A nanobody against the helices of a Flavobacterium Peptidase M23

The starting design is a 118-residue nanobody lying across a helical surface of Peptidase M23 from Flavobacterium, of which the sequence here may be a single domain. All structures and outcomes are computed predictions, and none comes from an assay.

Target: MNKSILILAIVAFTTFTSCRSAAQKETAAKNNFVDAKQDLQDTKIDNANQWIKFRAESQAKIADNEKRIAELKVRMNEPGKTFDGLYRTRIEKLESKNAELKSRLRNYDGNQTQWKTFKSDFNRDMNEIGNNIKDLFR

Starting nanobody: EVQLVESGGGLVQAGGSLRLSCAASGSNVRLRYRRWYRQAPGKQRELVASIYRGGSTAYVDSVKGRFTISRDNAENTLYLQMNSLKPEDTAVYYCWDQPGFLSDDEYWGQGTQVTVSS

Numbering runs sequentially along each chain, without an antibody scheme. The binder's CDR2 gathers around target Asp121, which hydrogen-bonds to the backbone of Gly54, Gly55 and Ser56. Nearby, binder Tyr52 reaches target Glu100 and Arg104, and CDR1's Tyr33 bonds to target Asp125. In CDR3, Phe101 and Leu102 settle between the target stretches Lys93 to Lys97 and Asp125 to Asn132, while Asp104 forms a salt bridge with target Lys93.

The first trial, R53Y with S103Y, appears to improve predicted binding. Binder Arg53 lay against target Arg124, and tyrosine keeps that contact without the like charge, which plausibly helps. Binder position 103 trades a backbone hydrogen bond to target Lys93 for contact with Arg90. Neither replacement is tested alone, and both enter the working design, the best so far.

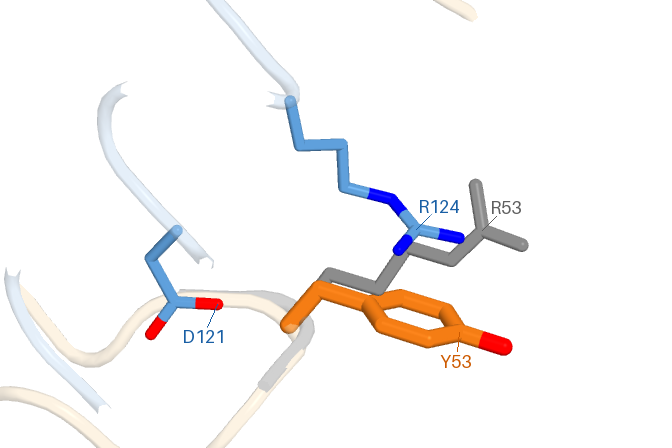
R53Y beside target Asp121 and Arg124, with the old side chain gray, the new one orange and target residues blue. Dashes in these pictures mark polar contacts in a single prediction; a bond that most other predictions lack is treated as absent in the text.

With Y52F and T57I, the modelled association seems to deteriorate sharply. Binder Tyr52 was hydrogen-bonded to target Glu100, and binder Thr57 to target Gln114. Both replacements remove a hydroxyl from a polar neighbourhood, a possible cause, but the variant cannot be placed reliably. The working design stands.

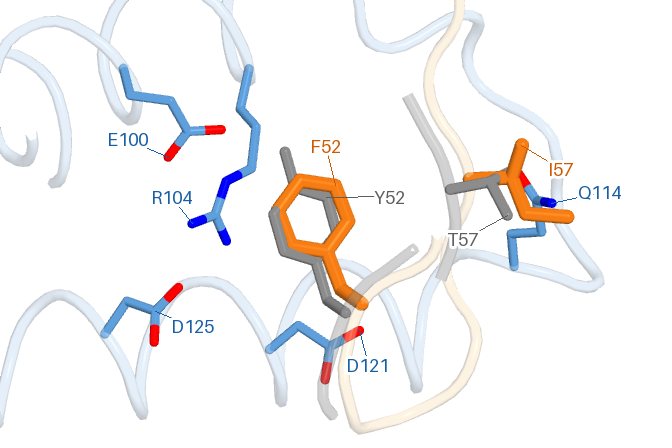
Y52F and T57I, with target Glu100, Arg104, Gln114 and Asp121.

The next pair, G54H and Y103W, greatly weakens predicted affinity and is dropped. Binder His54 keeps the backbone bond to target Asp121 and adds hydrogen bonds to Ser120 and Asp121. Binder Trp103 extends from target Arg90 to Lys93 and Asn132, while its neighbour Leu102 exchanges packing against target Lys93 for Glu128. These richer contacts do not explain the loss.

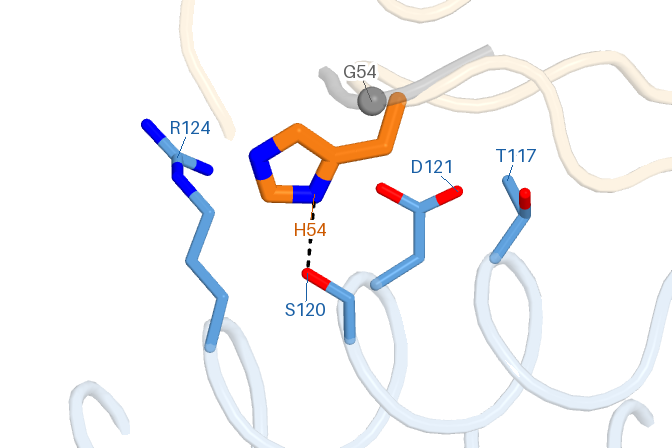
G54H among target Thr117, Ser120, Asp121 and Arg124.

For G55I with T57S, computed binding shows a large loss relative to the working design, which is retained. No dependable pose emerges. Serine could in principle keep binder Thr57's bond to target Gln114, so I suspect the branched isoleucine, placed where the loop backbone meets target Asp121, though the pair cannot be separated.

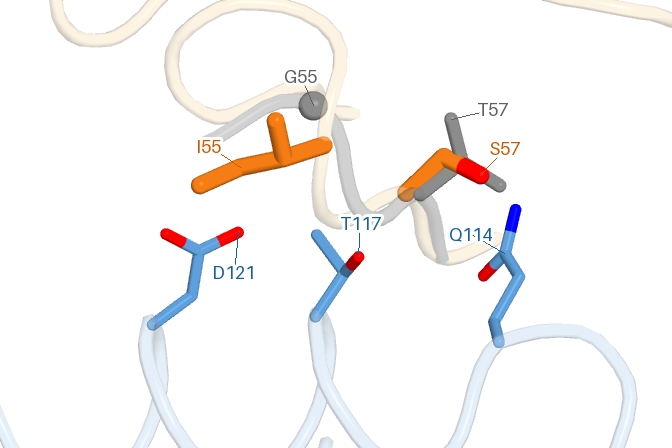
G55I and T57S laid onto the earlier pose, with target Gln114, Thr117 and Asp121.

Y52T with L102Y appears to impair predicted binding severely, and neither is kept. Threonine lacks the ring that binder Tyr52 rested against target Arg104 and Asp121. Tyrosine may be too long for binder Leu102's place among target Arg90, Lys93, Leu94 and Asn132. Without a credible complex, both ideas are conjecture.

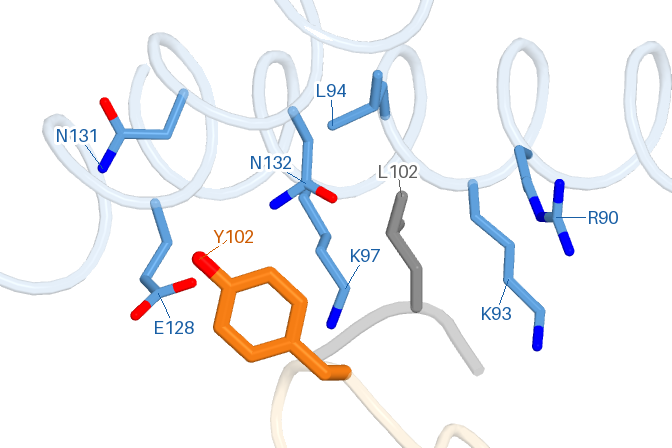
L102Y superimposed on the earlier pose, with target Arg90, Lys93, Leu94 and Asn132.

With A58E and Y103S, the modelled association seems to improve greatly. Binder Ala58 had no steady partner, whereas glutamate reaches target Asn107 with a hydrogen bond. The restored binder Ser103 leaves target Arg90 and only grazes Lys93. Elsewhere, target Glu100 loses its bond to binder Tyr52 but gains a salt bridge with binder Arg35. In CDR3, Phe101 shifts its packing from target Glu128 to Leu101, and Leu102 from target Lys93 to Glu128. The gain may owe as much to this resettling as to the new bond. Both replacements are adopted, so the working design is now the start plus R53Y and A58E.

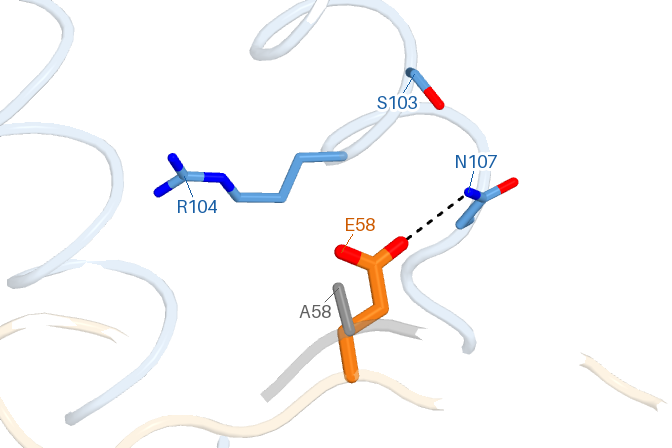
A58E with target Ser103, Arg104 and Asn107.

Y53H together with L102R weakens expected affinity drastically, leaving no trustworthy pose and the working design unchanged. Histidine offers target Arg124 a smaller ring. Binder Leu102 sat against target Leu94, Ile129 and Lys97, and arginine would bring positive charge into that partly nonpolar, lysine-flanked site, a likely mismatch.

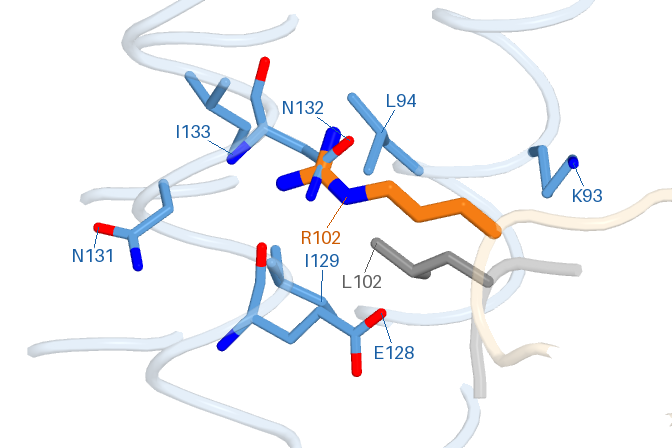
L102R laid onto the earlier pose, with target Lys93, Leu94, Glu128 and Ile129.

For Y52R with F101S, the result is a large loss in computed binding, and the pair is discarded. The binder's placement is uncertain, so only the old contacts guide us. Arginine at binder position 52 would face target Arg104, and serine could hardly fill the space binder Phe101 occupied among target Lys97, Leu101, Asp125 and Ile129.

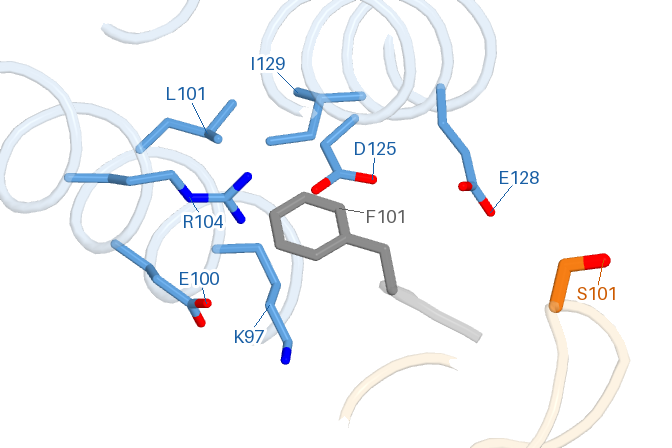
F101S overlaid on the earlier pose, with target Lys97, Leu101, Asp125 and Ile129.

Y33H with F101M appears to impair predicted binding heavily, again without a settled pose, and is not carried forward. Histidine may fall short of target Asp125, which binder Tyr33 reached with a hydrogen bond. Methionine keeps binder position 101 hydrophobic but gives up the flat ring. Either could be responsible.

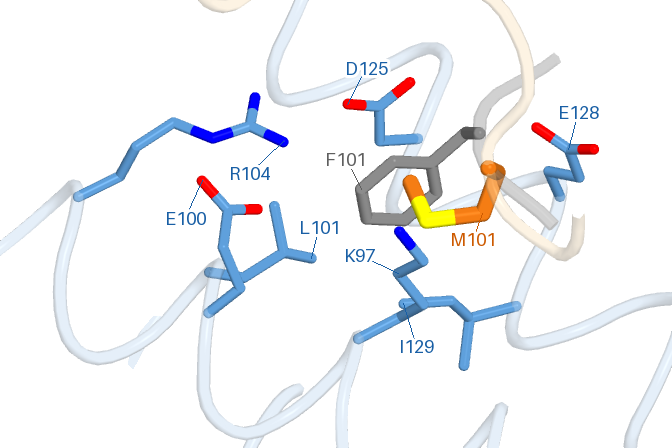
F101M among target Lys97, Leu101, Asp125 and Ile129.

With S56H and L102F, the modelled association seems to deteriorate, though less steeply than in the earlier losses. Binder His56 keeps the backbone bond to target Asp121 but loses serine's side-chain bond, reaching instead to target Gln114, Tyr108 and Phe118. Binder Phe102 retains all of leucine's partners, while binder Glu58 lets go of target Asn107. The lost hydrogen bonds may outweigh the added contacts, and the working design stays.

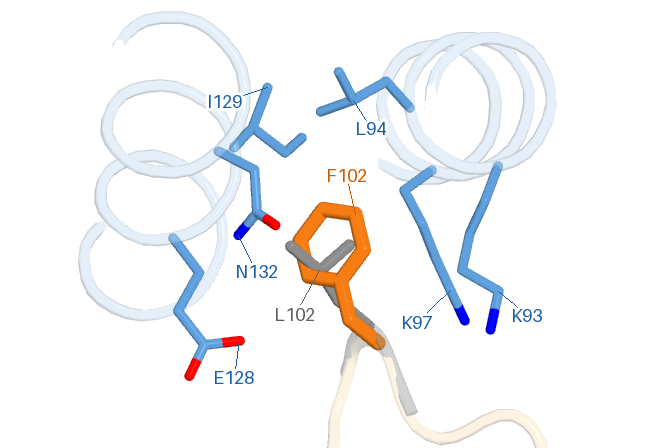
L102F with target Lys93, Leu94, Lys97, Glu128, Ile129 and Asn132.

The combination of G54N and E58W greatly weakens predicted affinity and is set aside, with no reliable complex to inspect. Binder Gly54 offered its backbone to target Asp121, and binder Glu58 bonded to target Asn107. A side chain at 54 might strain the turn, or the indole at 58 might be hard to accommodate; this trial cannot say which.

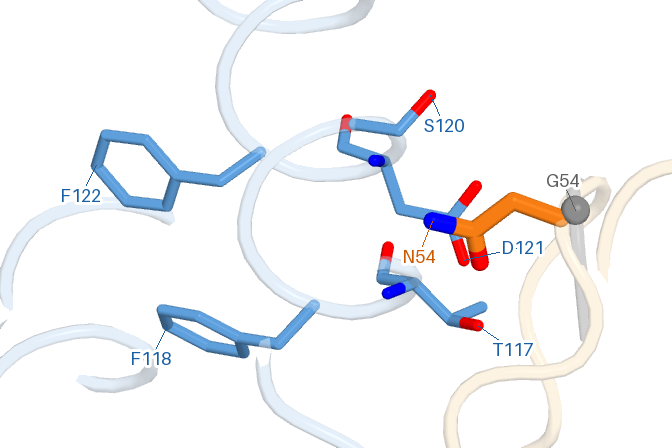
G54N laid onto the earlier pose, with target Thr117, Ser120 and Asp121.

For Y33K with Q98W, computed binding falls far below that of the working design, which remains in place. Binder Tyr33 and Gln98 were hydrogen-bonded to target Asp125 and Lys97 respectively. A flexible cation and a bulky indole probably reproduce that geometry poorly, although the pose is too uncertain to tell.

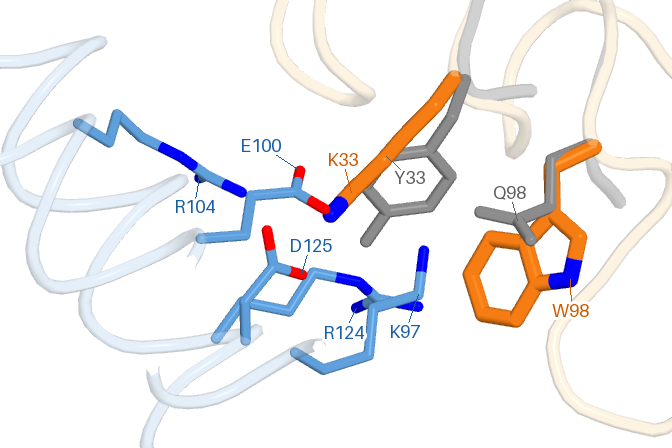
Y33K and Q98W superimposed on the earlier pose, with target Lys97, Glu100 and Asp125.

Y52F with Q98K appears to impair predicted binding severely and is rejected. Binder Phe52 only brushes target Asp121, where tyrosine leaned on both Asp121 and Arg104. Binder Lys98 loses glutamine's bond to target Lys97 and finds no lasting partner, perhaps through charge repulsion. Both trials containing Y52F fare badly, suggesting that the hydroxyl matters, but neither isolates it.

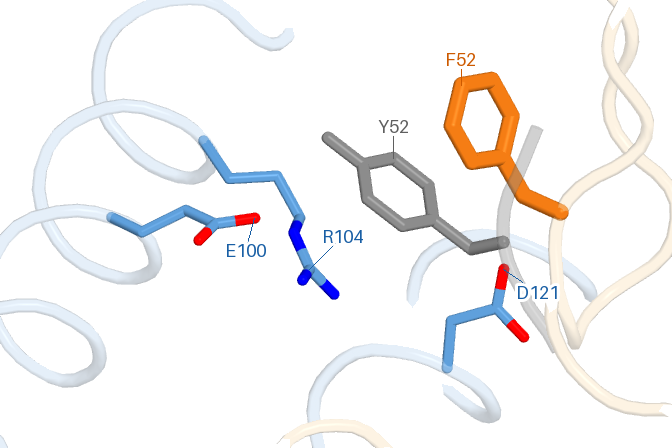
Y52F with target Glu100, Arg104 and Asp121.

With Y33W and G55V, the modelled association seems to deteriorate greatly, so neither is kept. Binder Trp33 loses hold of target Asp125, and binder Val55 meets target Tyr108 and Phe118 instead of bonding to Asp121. The whole nanobody shifts, breaking its Arg35 salt bridge to target Glu100 and bringing its Arg30 against target Arg124 and Asp125. The added bulk plausibly pushes it out of register.

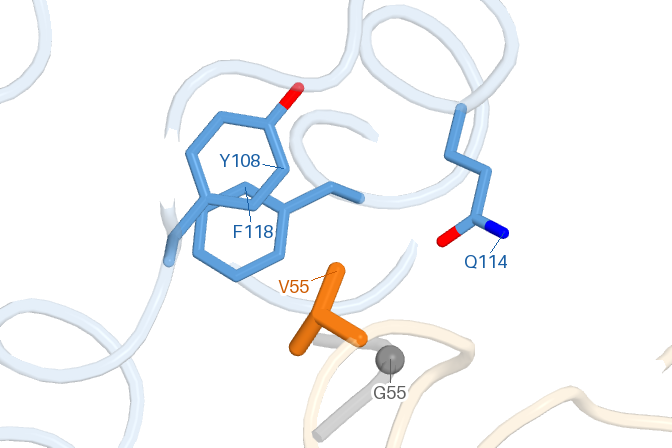
G55V with target Tyr108, Gln114 and Phe118, the old binder laid onto the new pose.

Y33K, now paired with Y53T, strongly weakens expected affinity and is also dropped. Binder Lys33 abandons target Asp125 for a salt bridge with Glu100, which puts it close to the like charge of target Lys97. Binder Thr53 still touches target Arg124, but CDR3 rearranges, with Phe101 losing target Leu101 and Leu102 losing target Ile129. The new salt bridge apparently cannot compensate.

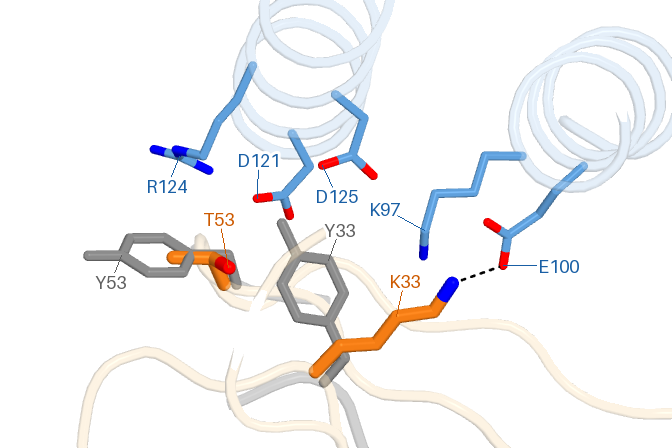
Y33K and Y53T with target Lys97, Glu100, Arg124 and Asp125.

For Y53P with E58W, computed binding shows a gain over the working design, and both are adopted. Binder Pro53 maintains contact with target Arg124 and may stiffen the loop. Binder Trp58 hydrogen-bonds to target Ser103 and spreads its ring against Arg104 and Asn107. Hydrogen bonds also form from binder Tyr33 to target Arg124, binder Tyr52 to target Glu100, and the binder's Tyr59 backbone to target Asn107. In exchange, binder Thr57 releases target Gln114, and CDR3 leaves target Ile129. Since tryptophan fits here, G54N becomes the likelier cause of the earlier loss with E58W.

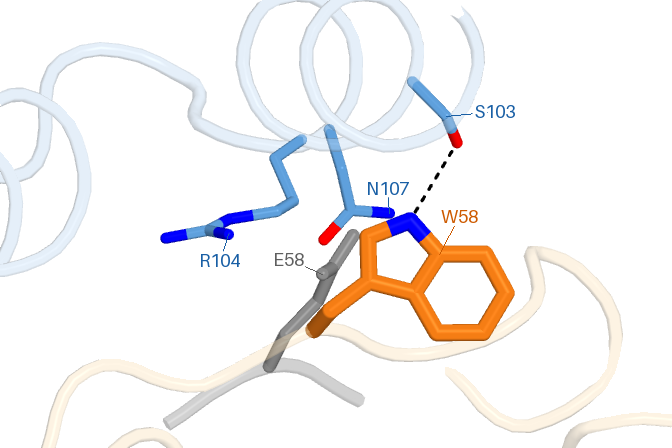
E58W with target Ser103, Arg104 and Asn107.

This is the best design of the run, predicted to bind far better than the start, with a confidently modelled interface. Its net replacements are just R53P and A58W.

Final nanobody: EVQLVESGGGLVQAGGSLRLSCAASGSNVRLRYRRWYRQAPGKQRELVASIYPGGSTWYVDSVKGRFTISRDNAENTLYLQMNSLKPEDTAVYYCWDQPGFLSDDEYWGQGTQVTVSS

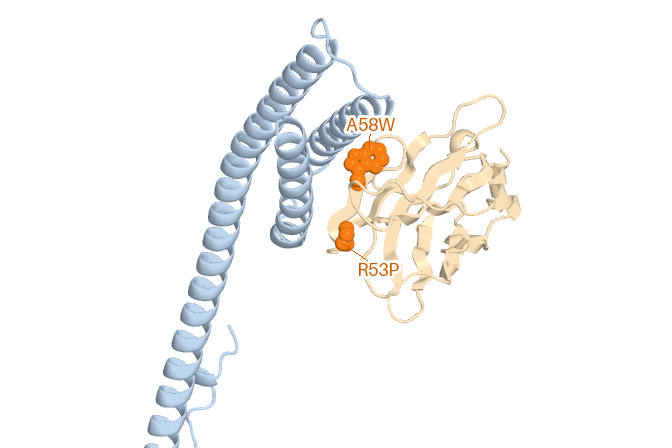
The final complex, with the target pale blue, the binder pale orange and side chains that differ from the start as orange spheres.

Because replacements came in pairs, preferences at single positions are inferences. The predictions favor a compact Gly54, Gly55 and Ser56 turn on the binder around target Asp121, supported by binder Tyr33 at target Asp125 and binder Tyr52 and Arg35 at target Glu100. In CDR3 they favor neutral, polar Gln98 beside target Lys97 and hydrophobic Phe101 and Leu102 against the helices, with Asp104 still paired to target Lys93. The room for improvement seems to lie at binder position 53, with an uncharged residue against target Arg124, and at 58, with a side chain that can hydrogen-bond and reach the area of target Asn107. They disfavor bulk in the glycine turn, replacing the binder's aromatics at 33, 52 and 101, and new positive charge near the target's lysines and arginines.